# Reading a nanobody interface on PhoU

A threonine sits amid a helical patch of PhoU, flanked by leucines and bordered by acidic side chains. This phosphate-specific transport system accessory protein from Methylococcus is our target, and the binder is a 115-residue nanobody. All structures and binding outcomes here are computed, not measured.

Target sequence: MNQVTEGHSIRRYDGELRELHYKVLEMGTLVLTQVKEAVRSLKTGDVSLAAEIIEEDDQVDDLEVEADTEVVAQFARRCPKGSDLRLVMALSKAITDLERVGDEAVKIASCVERLYAVPADYPAEVPRNQVLVLADLVVKRFESALRIVDSWEAEQAQQFIASQREVSERFQQTLGGLMDNGGSDAGGANRAVNLVLVLKALERIACHAENLAEYVIYQAMGLVIRHHAV

Starting nanobody: QVQLQESGGGLVQAGGSLRLSCAVSGIRFEPYFFYWYRQAPGKQRELVAIILLVDLIRYADSAKGRFTISRDNTKNTVYLQMDNLKPEDTAVYYCNARRLGDDYWGQGTQVTVSS

The two are predicted to dock like this:
Amino acid sequence: MNQVTEGHSIRRYDGELRELHYKVLEMGTLVLTQVKEAVRSLKTGDVSLAAEIIEEDDQVDDLEVEADTEVVAQFARRCPKGSDLRLVMALSKAITDLERVGDEAVKIASCVERLYAVPADYPAEVPRNQVLVLADLVVKRFESALRIVDSWEAEQAQQFIASQREVSERFQQTLGGLMDNGGSDAGGANRAVNLVLVLKALERIACHAENLAEYVIYQAMGLVIRHHAV
Amino acid sequence: QVQLQESGGGLVQAGGSLRLSCAVSGIRFEPYFFYWYRQAPGKQRELVAIILLVDLIRYADSAKGRFTISRDNTKNTVYLQMDNLKPEDTAVYYCNARRLGDDYWGQGTQVTVSS
């Protein structure tokens, strides 16, 4: 279905801007699979999967370099102006946020390796499941942010950002639940620290997802306000 | 062992429809991206469709509006619904699974569209 906006739909851009946009979506979807597999490794205790995720980070970094190279090529070939310049800048910022989400997936995988290194450190089922429920929410939010990058529609991005308070409340509830856990606190600092580190990585992923939506809003609305020299 | 098994090809009249399937085994299905390619006799293999997620999809210009790619993560299967087929759609259609350095191909299935 054709979407009519004030002439700023990404689907109306020329072929080279569409290719940059696709490269960013490809990178984002790869990073989404890294996050999903990191969460799966926590759910199943699969240390081999966690190790794979850590090793794959170099390939995500390579994809970032490839996408950045295309951004530079857009500047060199096209000399983009106005809304096209804002789009290239927004996509360039998105690449950085996506790489940082990949880093957070690696942090989650590293926590899984520590949690499942010895049976005495295995996470108790209740605290692990509390974290996994939040992880599912965060995966769904990051996936929704990628759909917003795909559609490039400011209305969708605004609705996404409006729901951020509810997400923040879910993080606080999960942290509170981990603190109130009556079954595993005597079991060791290793479990507690690593579950909190997973929670923090998930929180950062949600923040990066929100940043992606913000880039769409700023590009689409043309809000680049420059102060005169003071 | 990784296997991509295409099926659903055959002979069809112009204007007809076919549904190709690609059954995947030997890998974790969900983290892979899936592609359909086709190769007509004497021509280079060309991309037809890409599916990154259930709803993140890209089509070649020749396929837009006529073909629909989909994936079912519970059945480990990728589909290509081909409608309003034309003689120029005659080719061997290949399923391709990619993830970073992994690049797996099916054997292909023949689609023949008669005038």
């Amino acid at each position: 279905m054709n979407q009519v906006t004030e002439g700023h739909s990404i689907r109306r851009y020329d072929g080279e801007l569409r290719e940059l946009h696709y490269k960013v979506l490809e990178m984002g979807t790869l990073v989404l699979t890294q996050v999903k597999e990191a969460v799966r490794s926590l759910k199943t205790g699969d240390v081999s999967l966690a190790a794979e995720i850590i090793e794959e980070d170099d390939q995500v970094d390579d994809l970032e370099v490839e996408a950045d190279t295309e951004v530079v090529a857009q500047f060199a070939r096209r000399c983009p102006k106005g809304s096209d310049l804002r789009l290239v800048m927004a996509l360039s910022k998105a690449i950085t946020d996506l790489e940082r989400v990949g880093d957070e997936a690696v942090k989650i995988a590293s926590c899984v390796e520590r949690l499942y290194a010895v049976p005495a450190d295995y996470p108790a089922e209740v605290p692990r499941n509390q974290v996994l429920v939040l992880a599912d929410l965060v995966v769904k939010r990051f996936e929704s942010a990628l759909r917003i990058v795909d559609s490039w529609e400011a209305e969708q991005a605004q609705q996404f950002i409006a729901s951020q308070r509810e997400v923040s409340e879910r993080f606080q509830q999960t942290l509170g639940g981990l603190m109130d856990n009556g079954g595993s606190d005597a079991g060791g600092a290793n479990r507690a620290v690593n579950l909190v580190l997973v929670l923090k990585a998930l929180e950062r992923i949600a923040c990066h997802a929100e940043n992606l939506a913000e880039y769409v809003i700023y590009q689409a609305m043309g809000l680049v306000i420059r102060h005169h020299a003071v | 062992q990784v296997q991509l098994q295409e099926s659903g090809g055959g002979l069809v009249q112009a204007g007809g429809s076919l549904r190709l399937s690609c059954a995947v085994s030997g890998i974790r299905f969900e983290p892979y991206f899936f592609y359909w390619y086709r190769q007509a006799p004497g021509k280079q293999r060309e991309l037809v469709a890409i599916i990154l997620l259930v709803d993140l999809i890209r089509y070649a210009d020749s396929a837009k509006g006529r073909f629909t790619i989909s994936r079912d993560n519970t059945k480990n299967t990728v589909y290509l619904q081909m409608d309003n087929l034309k003689p120029e759609d005659t080719a061997v259609y290949y399923c391709n699974a990619r993830r970073l350095g992994d690049d797996y191909w099916g054997q292909g299935t023949q689609v023949t569209v008669s005038s």

Numbering is sequential, not by an antibody scheme. That threonine is target T29. Each round changes the binder and compares it with the reference, the best design so far.

## Round 1: F33H

Relative to the starting design, F33H makes the predicted interaction much stronger, and becomes the reference. In CDR1, F33 lies against target T29 and L30. Histidine keeps that footing and hydrogen-bonds to T29. Its smaller, more polar ring may suit this spot, but neighbouring contacts shift too, so the bond need not explain the gain.

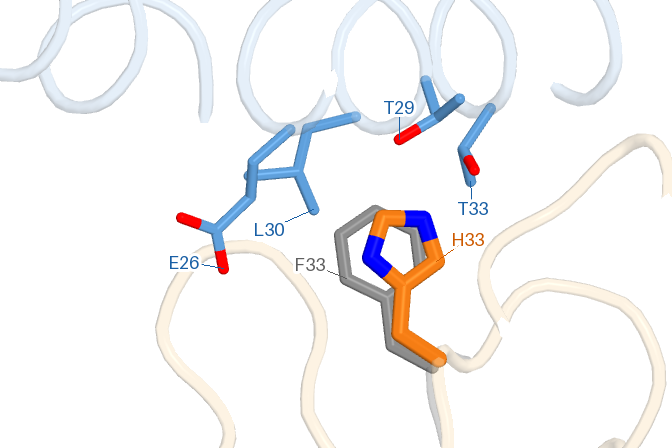
F33H beside target T29 and L30, with the old side chain gray, the new one orange and target residues blue. Only one of the repeated predictions is pictured each time, with dashes for its possible hydrogen bonds; the text counts only contacts that most of the models share.

## Round 2: R99K

Within the binder, R99K leaves predicted affinity about the same. Either side chain at this CDR3 position forms a salt bridge with target E56, suggesting that the positive charge matters more than its shape. R99 stays.

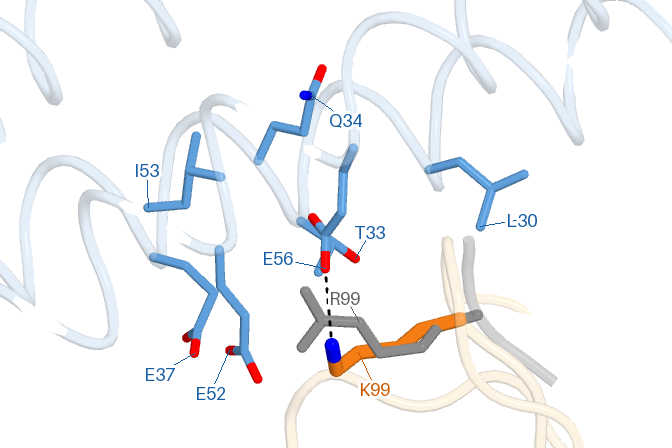
R99K near target T33, E37 and E56.

## Round 3: Y35F/G101L

On this prediction, Y35F/G101L would make binding far weaker, and both are dropped. In the reference, Y35 of CDR1 hydrogen-bonds to target E26, and the G101 backbone in CDR3 to target Q59. Phenylalanine lacks the hydroxyl, and leucine adds greasy bulk at a polar edge. The variant cannot be placed reliably, and either change could be responsible.

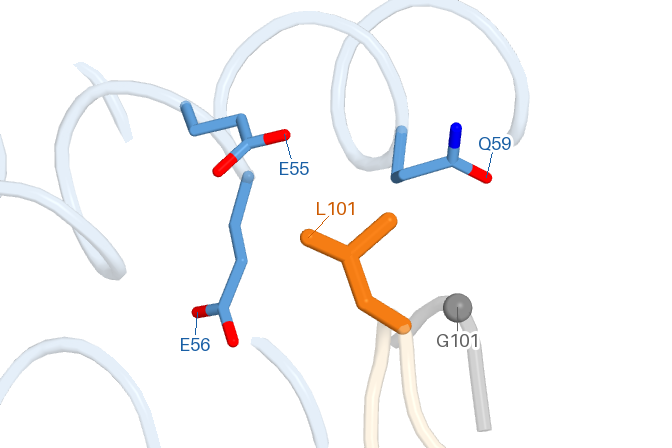
G101L near target E55, E56 and Q59.

## Round 4: L100F

With L100F, the binder is predicted to hold the target more tightly, and the change is kept. L100 in CDR3 touches target L30, Q34 and Q59. Phenylalanine also reaches E56, V60 and L63, probably filling this partly hydrophobic surface better.

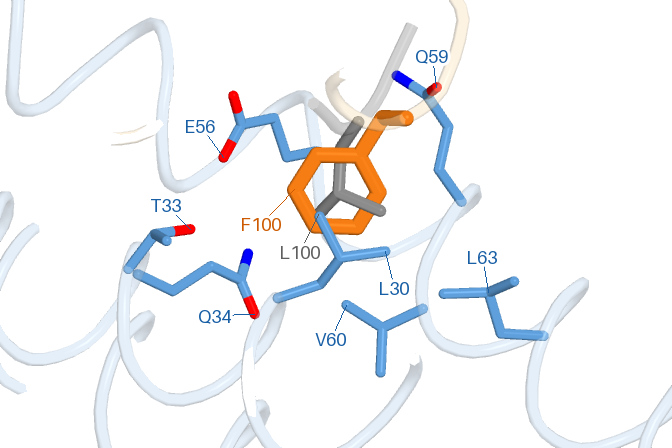
L100F among target L30, Q34, V60 and L63.

## Round 5: F100I

Relative to the reference, F100I makes the modelled interaction weaker. Isoleucine retains most of the ring's partners but loses target V60. Hydrophobicity alone seems insufficient without the ring's reach, so F100 stays.

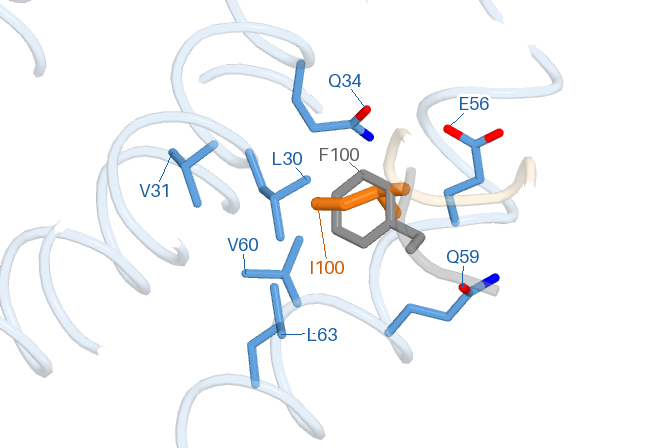
F100I among target L30, V60 and L63.

## Round 6: L53H

The L53H change sharply decreases the binder's predicted affinity and is discarded. L53 in CDR2 rests on target T29, L32 and T33. A polar ring may sit poorly against their nonpolar groups, though without a trustworthy model of the complex this is tentative.

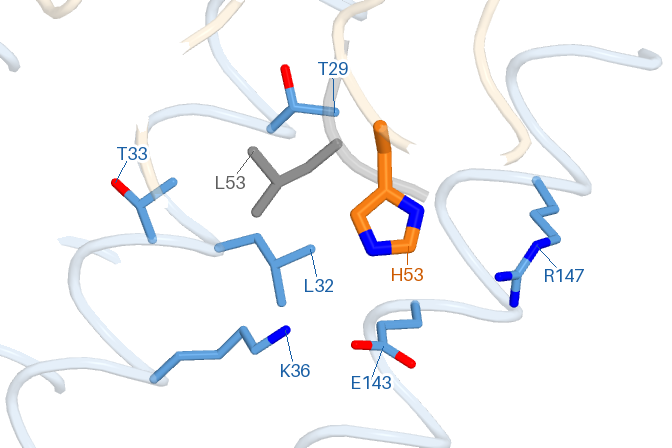
L53H laid onto the earlier design's pose, near target T29, L32 and T33.

## Round 7: V54I

On this prediction, V54I would make binding stronger, and it joins the reference. V54 in CDR2 lies along target E143 and R147. Isoleucine keeps both, reaches L32 and gains a backbone hydrogen bond to R147. Its extra carbon plausibly closes a small hydrophobic gap.

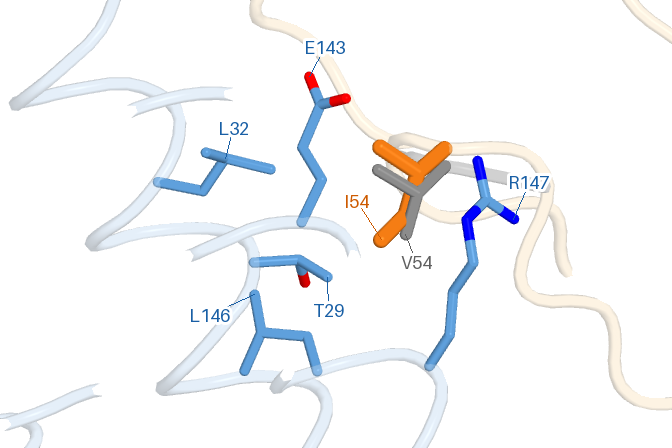
V54I beside target L32, E143 and R147.

## Round 8: P31H/L53H

With P31H/L53H, the modelled binder appears to bind far less tightly, and neither change is kept. In CDR1, H31 touches target T33 and E37, as proline does. H53 hydrogen-bonds to target T33 and the T29 backbone but leaves L32. L53H already fares badly alone, so we learn little about P31H.

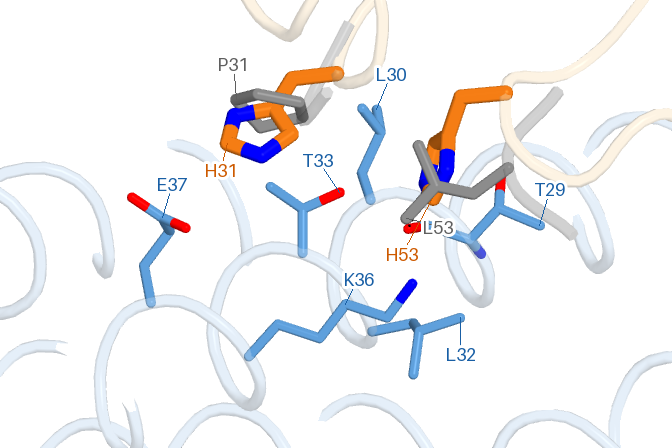
L53H and P31H near target T29, L32, T33 and E37.

## Round 9: L53F

Relative to the reference, L53F makes the predicted interaction neither stronger nor weaker. Phenylalanine keeps target L32 and T33 and trades T29 for K36. A ring evidently fits, which suggests that histidine's difficulty is polarity more than size. L53 remains.

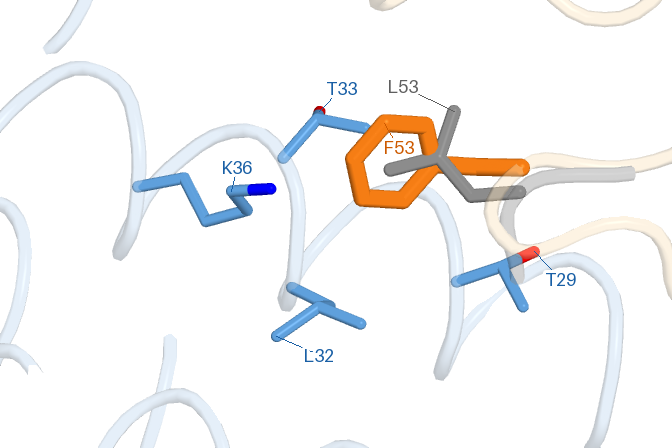
L53F beside target T29, L32, T33 and K36.

## Round 10: R58T

Within the binder, R58T decreases computed affinity and is set aside. R58 in CDR2 lies against target Y22 and forms a salt bridge with D150. Short, neutral threonine only grazes Y22 and loses the bridge, so both length and charge probably help.

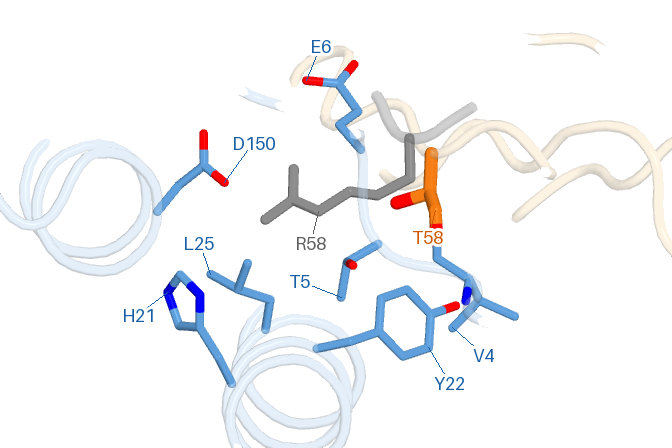
R58T near target Y22 and D150.

## Round 11: L56W/F100L

On this prediction, L56W/F100L would make binding far weaker, and the pair is rejected. In CDR2, tryptophan extends L56's contact with target D150 to L25, T29, L146 and R147. Meanwhile L100 gives up target Q34, E56 and V60, and binder H33 and R99 lose hydrogen bonds. Undoing round 4 probably costs something, but the tryptophan's own effect is unknown.

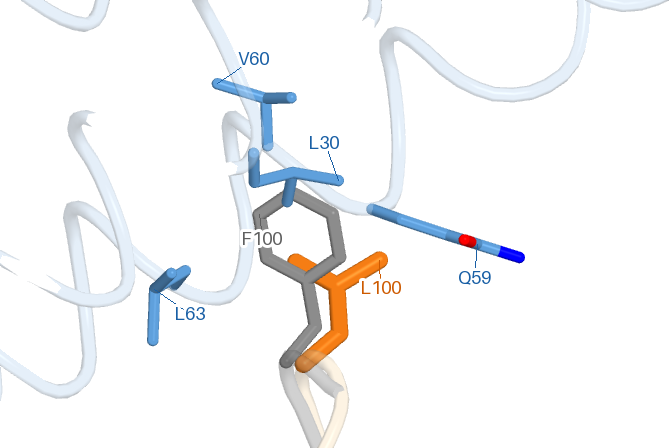
F100L, with the old binder laid onto the new pose, near target L30, Q59, V60 and L63.

## Round 12: L53G

With L53G, the binder is expected to bind less tightly, so leucine stays. Glycine hardly reaches target T29 and abandons L32 and T33. Lost nonpolar cover is a likely cause, perhaps along with a looser loop.

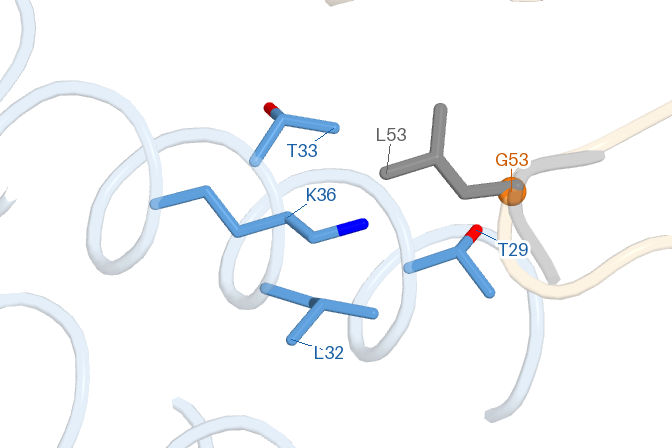
L53G near target T29, L32 and T33.

## Round 13: L53N

Relative to the reference, L53N makes the predicted interaction weaker and is not kept. Asparagine touches target T29 and T33 and hydrogen-bonds to the T29 backbone, but misses L32. As with histidine, the new bond apparently does not repay burying a polar group.

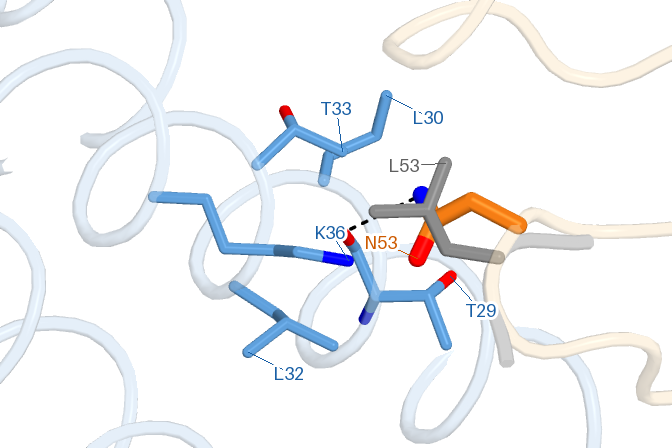
L53N beside target T29, L32 and T33.

## Round 14: L53P/G101R

Together, L53P/G101R increase the binder's predicted affinity, and both enter the reference. Proline keeps a nonpolar surface against target T29 and T33, though it loses L32, and may stiffen CDR2. R101 preserves the backbone hydrogen bond to target Q59, lies along that residue and adds a salt bridge to D62. Neither change is tested alone, so the credit belongs to the pair.

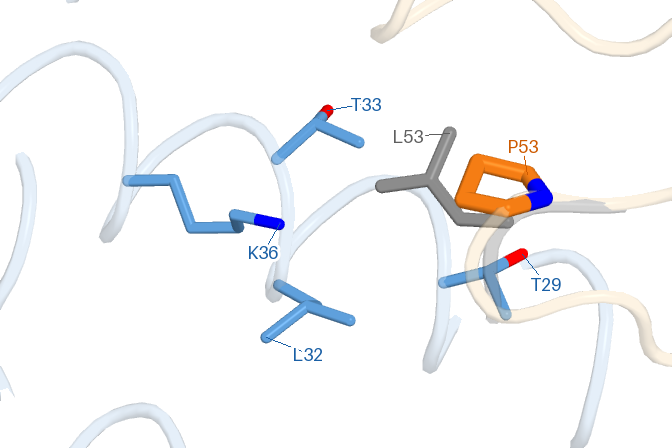
L53P beside target T29, L32 and T33.

## Round 15: L52V

On this prediction, L52V would make binding far weaker, so L52 is retained. This CDR2 leucine spans target Y22, L25 and T29, whereas valine reaches only T29. Shortening it probably leaves a hydrophobic gap, and binder P53 and I54 shift their contacts too.

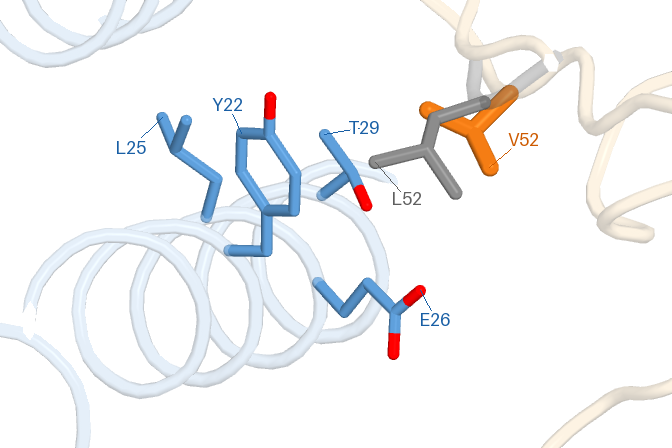
L52V near target Y22, L25 and T29.

## Round 16: H33V

With H33V, the modelled binder appears to bind about as tightly, and H33 stays. Valine keeps target L30 but loses E26 and the hydrogen bond to T29, while binder L52 and I54 pick up contacts with E26 and T29, respectively. The bond therefore looks dispensable here, and round 1's gain may owe more to replacing a bulky phenyl ring.

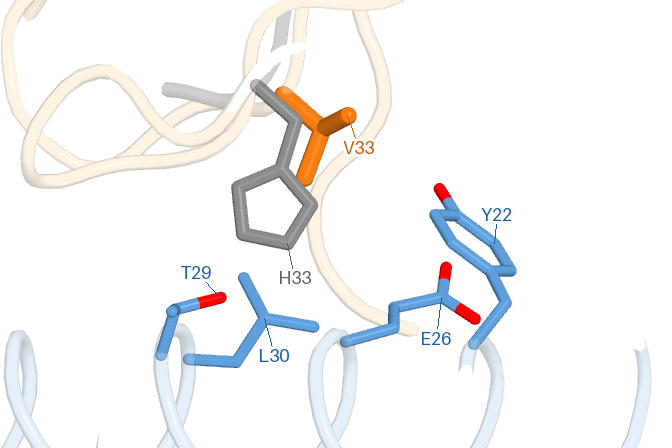
H33V near target E26, T29 and L30.

## The resulting design

The best design comes from round 14 and carries F33H/L53P/V54I/L100F/G101R. It is predicted to bind far better than the start, with a confidently modelled interface.

Final nanobody: QVQLQESGGGLVQAGGSLRLSCAVSGIRFEPYHFYWYRQAPGKQRELVAIILPIDLIRYADSAKGRFTISRDNTKNTVYLQMDNLKPEDTAVYYCNARRFRDDYWGQGTQVTVSS

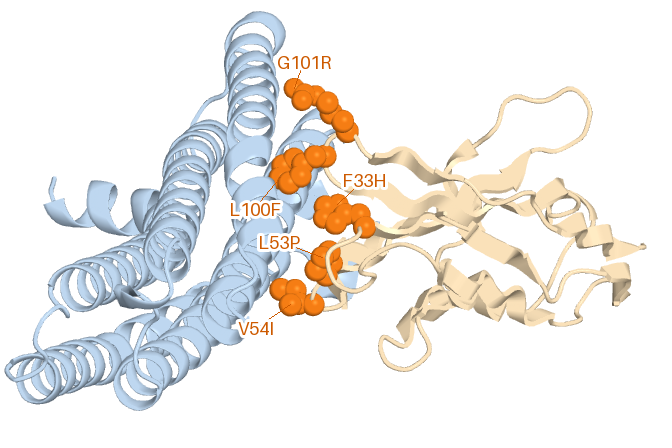
The final complex, with the target pale blue, the binder pale orange and side chains that differ from the start as orange spheres.

## What this target wants

The predictions favor nonpolar cover across the middle of the site. In the binder, that means leucine's reach at 52 toward target Y22 and L25, a nonpolar side chain at 53 over T33, and isoleucine at 54 toward L32. An aromatic ring at 100 suits the target's L30, V60 and L63. At binder position 33, histidine and valine fare similarly.

Around the acidic rim, they favor positive charge: binder R58 against target D150, and arginine or lysine at 99 against E56. Binder R101 against target D62 fits this pattern, but is supported only alongside P53.

They disfavor shortening binder positions 52, 58 or 100, and placing glycine or a polar side chain at 53, even one that gains a hydrogen bond.